# Substitutions in a minibinder against AmpR

The binder covered a largely hydrophobic, helical surface of the HTH-type transcriptional activator AmpR from Gammaproteobacteria, bordered by loops and charged side chains. The starting design was a 78-residue minibinder that laid two helices across this surface.

Target sequence: MRDWLPLNALRAFESSARHLNFTRAARELNVTQAAVSQQVRMLEERLNIQLFKRLPRGWISPTKGWPYCRC

Starting design: SDEEYLEELIGLYKALKQLLKKIKEYLKKLPKMAKKADSEEARLIRRRYKQTKKMFERFKKLKDEIAEMIEAVKERLQ

This is the structural model for those sequences.
Amino acid sequence: MRDWLPLNALRAFESSARHLNFTRAARELNVTQAAVSQQVRMLEERLNIQLFKRLPRGWISPTKGWPYCRC
Amino acid sequence: SDEEYLEELIGLYKALKQLLKKIKEYLKKLPKMAKKADSEEARLIRRRYKQTKKMFERFKKLKDEIAEMIEAVKERLQ
């Protein structure tokens, strides 16, 4: 029973991926940007997957330009 | 750059496919666990299933949206 997928981490990732912007995701979820990043990292570790790319691979920083809203 | 953005979108698309596969495997396990649990625990498991299924559907939609964005960026780059 205690082997649940972490729903809060799933929500953090969903918002981050949809906004392509960690700051907007944090605002939507009423938490800090650091909390969003921590939840996404925990999800990656728990599931043994990479969810966001960064150099060379990993998280995509909000400062790397996630300006796209709709294109 | 648009090329870096495209690579990030493709990486995200692949990550969503992997995530969906893992969530689907998890969703297959929950009904089996519910059958073996007492009635109170089975209710908790079924509630978790509904919440997780909702997230699964949202990730499917997001994956499709990312696929559309990938195609749009490819057109800009040609």

All structures and binding effects described here were computed, not measured. Each step modified the baseline, meaning the best design up to that point.

## Step 1: Y26L

Binder Tyr26, in helix 1, rested against target Trp4 and Leu5 and hydrogen-bonded to the Leu5 backbone. With Y26L, binding was expected to decrease relative to the starting design. Leucine reached only Leu5, suggesting that a shorter, nonpolar side chain served this loop poorly.

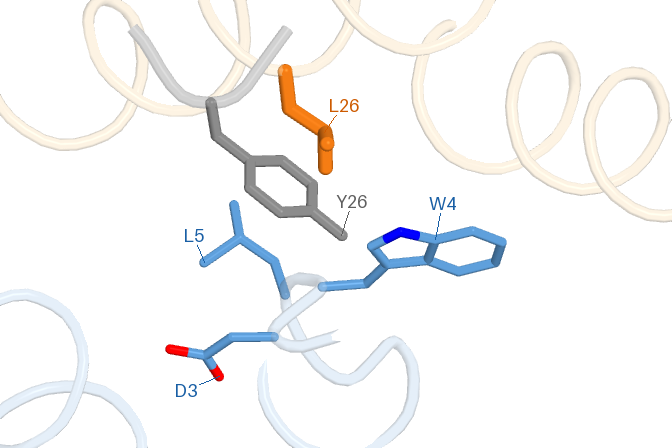
Y26L beside target Asp3, Trp4 and Leu5, with the old side chain gray, the new one orange and target residues blue. Dashes in these pictures mark polar contacts in a single prediction; the text follows the consensus of the predictions, so the two can differ.

## Step 2: F59H

Binder Phe59, in helix 2, lay against target Leu10, Phe13 and Glu14. Compared with the baseline, F59H was predicted to bind tighter and was carried forward. Histidine kept these contacts and added a hydrogen bond to the Leu10 backbone, probably benefiting from a ring that could both pack and bond.

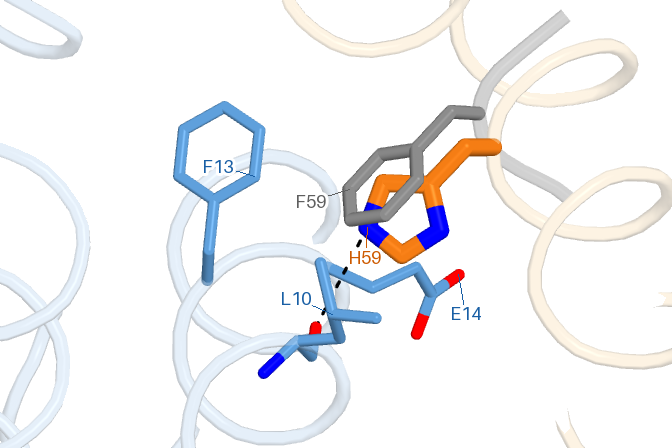
F59H with target Leu10, Phe13 and Glu14.

## Step 3: L62H

Binder Leu62, in helix 2, contacted target Glu14, Ala17 and Arg18. L62H left the design a far weaker binder in the prediction. The variant could not be placed reliably, so its contacts were unknown, but a rigid polar ring may have fitted poorly against this target helix.

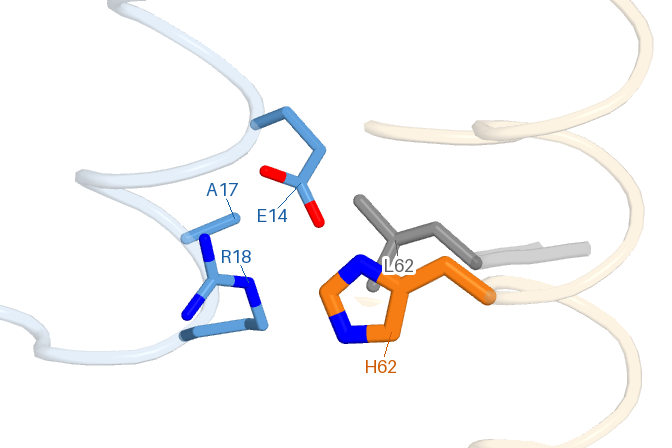
L62H with target Glu14, Ala17 and Arg18.

## Step 4: R58N

Binder Arg58, in helix 2, formed a salt bridge with target Glu14 while lying near the like-charged target Arg18. As for R58N, the design ended up with worse predicted binding. Asparagine made no lasting contact, and losing the salt bridge apparently outweighed any relief from repulsion.

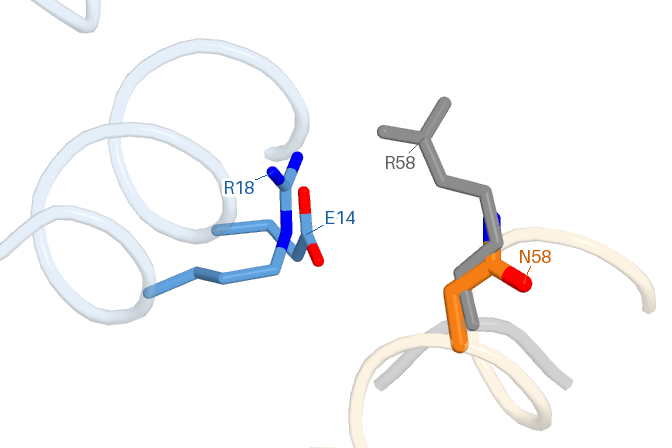
R58N with target Glu14 and Arg18.

## Step 5: E7S

Binder Glu7, in helix 1, had paired with target Lys53 in the starting design but had no stable partner in the baseline. Predicted binding of E7S was essentially unchanged, and the substitution was not kept. Serine only grazed Lys53, consistent with a position that contributed little.

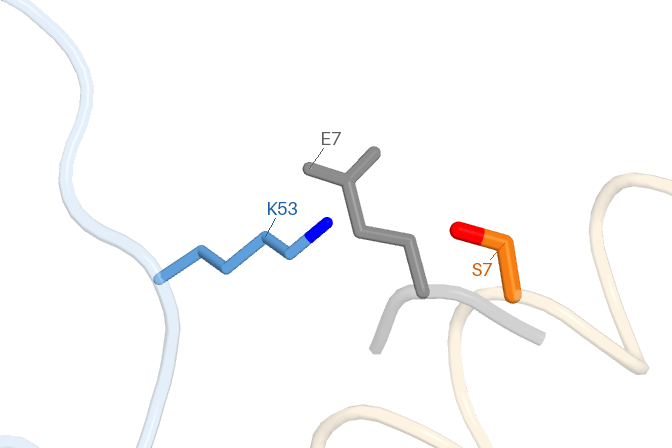
E7S with target Lys53.

## Step 6: H59I

Binder His59 touched target Leu10, Phe13 and Glu14 and bonded to the Leu10 backbone. Once H59I was introduced, binding was expected to fall sharply. Isoleucine retained only Glu14, and binder Leu12 lost target Ala17 and Phe52. The branched side chain probably replaced neither the ring's packing nor its hydrogen bond.

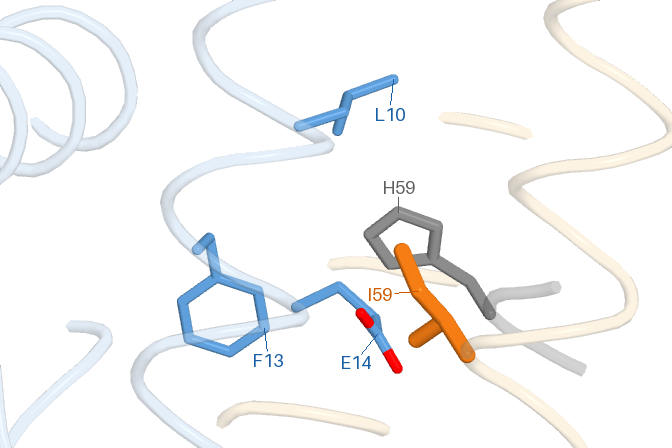
H59I with target Leu10, Phe13 and Glu14.

## Step 7: Y26Q

Binder Tyr26 still contacted target Trp4 and Leu5, including the Leu5 backbone. Against the baseline, Y26Q was modelled as binding tighter and was retained alongside F59H. Glutamine touched both residues, although without the hydrogen bond at this stage. Its reach and polar tip may have distinguished it from leucine, but the contacts did not explain its advantage over tyrosine.

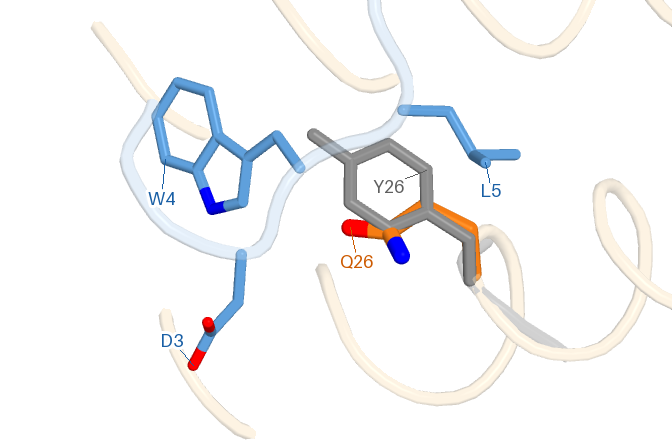
Y26Q with target Asp3, Trp4 and Leu5.

## Step 8: G11T+R48Y+M55L

Binder Gly11, in helix 1, had no persistent contact. In helix 2, Arg48 touched target Trp4 and Leu7 and bonded to the Leu5 backbone, while binder Met55 touched target Leu10 and Arg11. G11T+R48Y+M55L yielded a stronger predicted binder, which became the baseline.

Thr11 reached target Gln50, Phe52 and Lys53, Tyr48 preserved the arginine's contacts, and binder Leu55 added target Leu7. Binder Glu8 gained hydrogen bonds to the backbone of target Lys53 and Arg54, and binder Glu7 paired with Arg54, although binder Leu62 lost target Ala17. Closer engagement of the target loop plausibly helped, but no substitution could be credited individually.

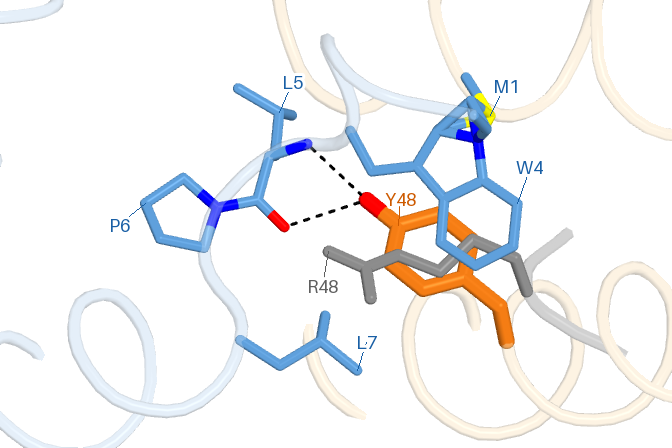
R48Y with target Trp4, Leu5, Pro6 and Leu7.

## Step 9: S39G+L62D+D64A

Of these helix 2 positions, Ser39 and Asp64 had no regular target partners, whereas Leu62 touched target Glu14 and Arg18. With S39G+L62D+D64A, computed binding ended up far worse. No dependable bound arrangement emerged. A new negative charge near Glu14 or a glycine-loosened helix could have contributed, but this step could not separate the effects.

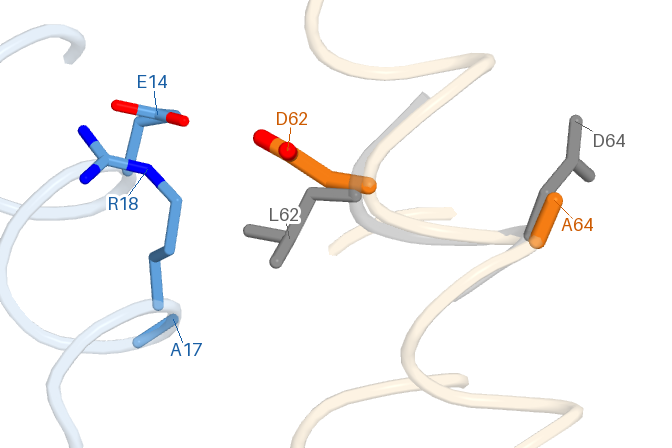
L62D and D64A, laid onto the earlier design's pose, with target Glu14, Ala17 and Arg18.

## Step 10: Y5F+E8I+L30N

In binder helix 1, Tyr5 contacted target Leu20, Trp59 and Trp66, and Leu30 brushed target Trp4. Binder Glu8 lay along target Phe52, Lys53 and Arg54, bonding to the backbone of the latter two. Predicted binding of Y5F+E8I+L30N was severely impaired. The variant's placement was uncertain. Isoleucine's inability to form the glutamate's hydrogen bonds was one possible cause among the three substitutions.

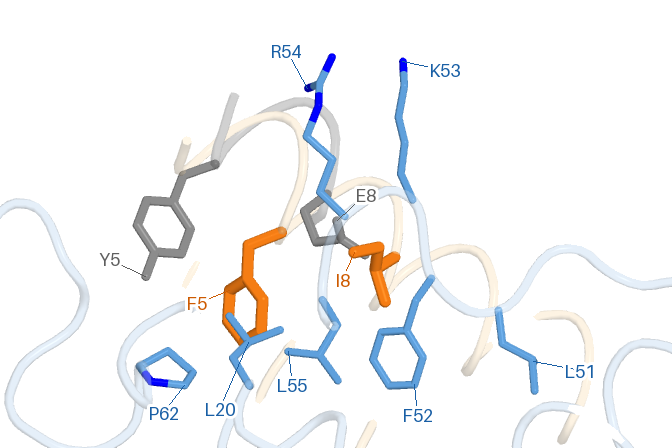
E8I and Y5F, laid onto the earlier design's pose, with target Leu20, Phe52, Lys53 and Arg54.

## Step 11: H59I

In the updated baseline, binder His59 still bonded to the target Leu10 backbone and touched Leu10, Phe13 and Glu14. With H59I, binding was again expected to decrease greatly. Isoleucine kept Phe13 and Glu14 but lost Leu10, and the binder shifted, its Tyr5 leaving target Leu20 and Trp66. The repeated loss suggested that the Leu10 interaction helped anchor the binder.

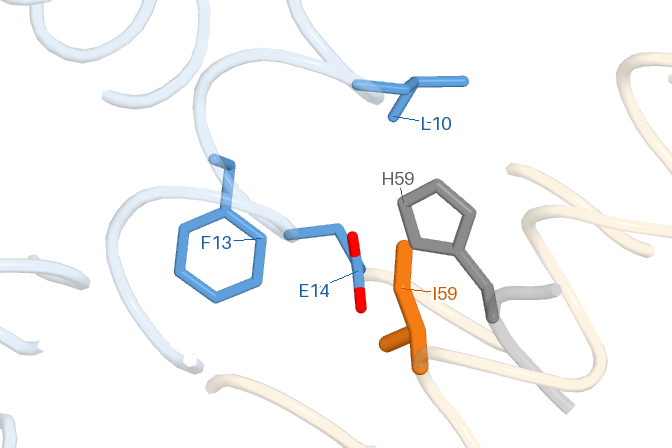
H59I beside target Leu10, Phe13 and Glu14.

## Step 12: E8R

Binder Glu8 touched target Phe52 and hydrogen-bonded to the backbone of target Lys53 and Arg54. Relative to the baseline, E8R was predicted to bind more weakly. Arginine touched target Lys53, Leu55 and Trp66 without those bonds. This positively charged loop probably preferred an acidic hydrogen-bond acceptor.

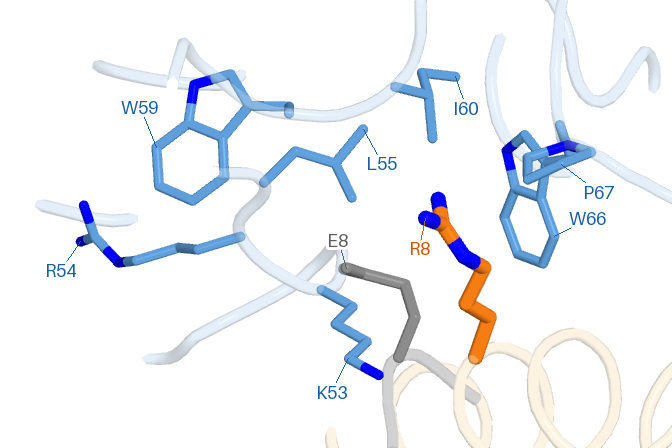
E8R with target Lys53, Arg54, Leu55 and Trp66.

## Step 13: L62D

Binder Leu62 rested against target Glu14 and Arg18. L62D alone left a much weaker predicted binder, with no trustworthy placement. It was therefore sufficient to produce a loss like that in step 9. Since histidine also fared badly, lost nonpolar packing was a likelier shared explanation than charge repulsion alone.

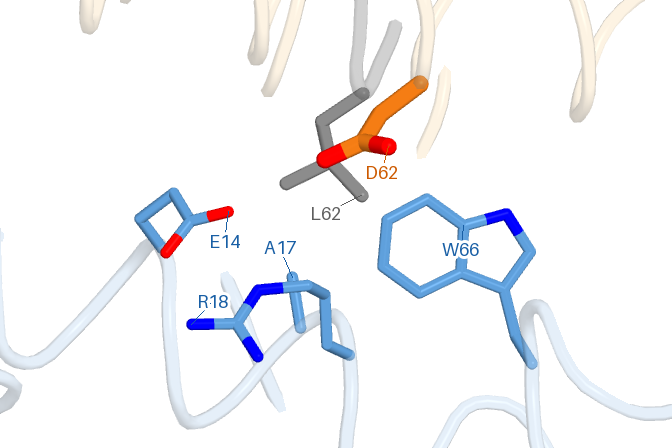
L62D with target Glu14, Ala17, Arg18 and Trp66.

## Step 14: E7A

Binder Glu7 now formed salt bridges with target Lys53 and Arg54. As for E7A, the design was predicted to bind about as well as before, and the baseline stood. Alanine still touched Lys53. As with serine, removing the charge mattered little, perhaps because water competed with these salt bridges.

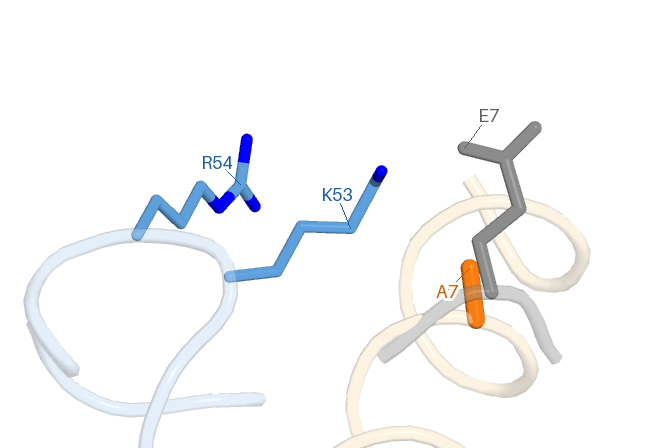
E7A with target Lys53 and Arg54.

## Step 15: R76D

Binder Arg76, near the end of helix 2, leaned on target Trp66. Modelled binding of R76D was effectively unchanged, and the substitution was not adopted. Aspartate found no stable partner, suggesting that this peripheral contact was dispensable.

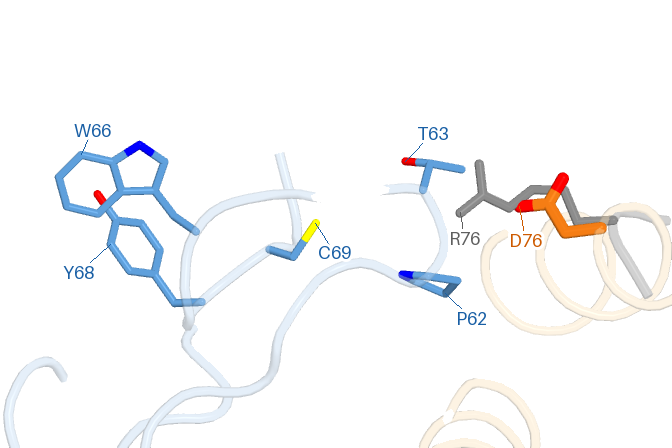
R76D with target Trp66, Tyr68 and neighboring residues.

## Step 16: K22R

Binder Lys22, in helix 1, lay across target Leu47 and Ile49. With K22R, binding was expected to drop far below the baseline. Arginine only skimmed target Leu5 and Leu47, and the binder moved, its Tyr5 and Val73 losing target Trp66. Because charge was conserved, the bulkier arginine tip was the likely difficulty.

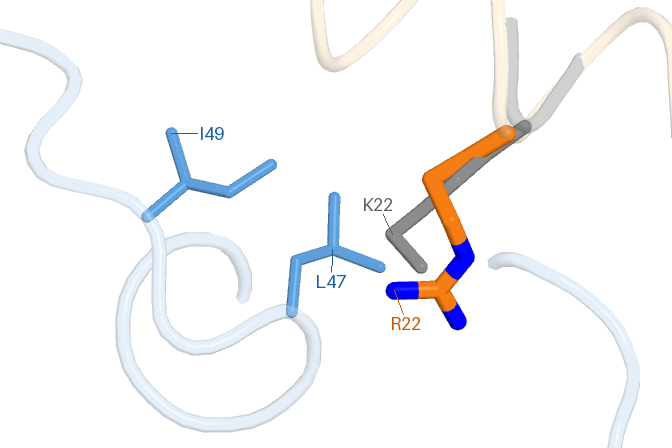
K22R with target Leu47 and Ile49.

## Final design: G11T+Y26Q+R48Y+M55L+F59H

The best design was the baseline established in step 8. It was predicted to bind far better than the starting design, and its interface was modelled with confidence. In this complex, binder Gln26 also hydrogen-bonded to the target Leu5 backbone.

Final sequence: SDEEYLEELITLYKALKQLLKKIKEQLKKLPKMAKKADSEEARLIRRYYKQTKKLFERHKKLKDEIAEMIEAVKERLQ

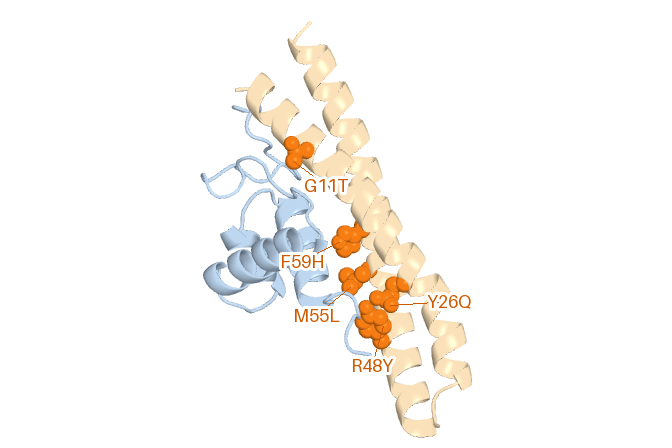
The final complex, with the target pale blue, the binder pale orange and side chains differing from the start as orange spheres.

## What the predictions favored

The predictions favored a hydrophobic center supported by hydrogen bonds to the target backbone. Binder Leu12, Leu16 and Leu19, which were never varied, covered target Phe13. Beside them, the preferred binder residues were histidine at 59 for the target Leu10 backbone, leucine at 62 for nonpolar packing, and arginine at 58 for target Glu14. Toward the loops, they were glutamate at 8 for the backbone of target Lys53 and Arg54, lysine at 22 across target Leu47 and Ile49, and glutamine at 26 against target Trp4 and Leu5. Binder Thr11, Tyr48 and Leu55 were supported only as a group.

Binder positions 7 and 76 tolerated the substitutions tried. The choices most strongly disfavored were isoleucine at 59, histidine or aspartate at 62, and arginine at 22, followed by arginine at 8, leucine at 26 and asparagine at 58.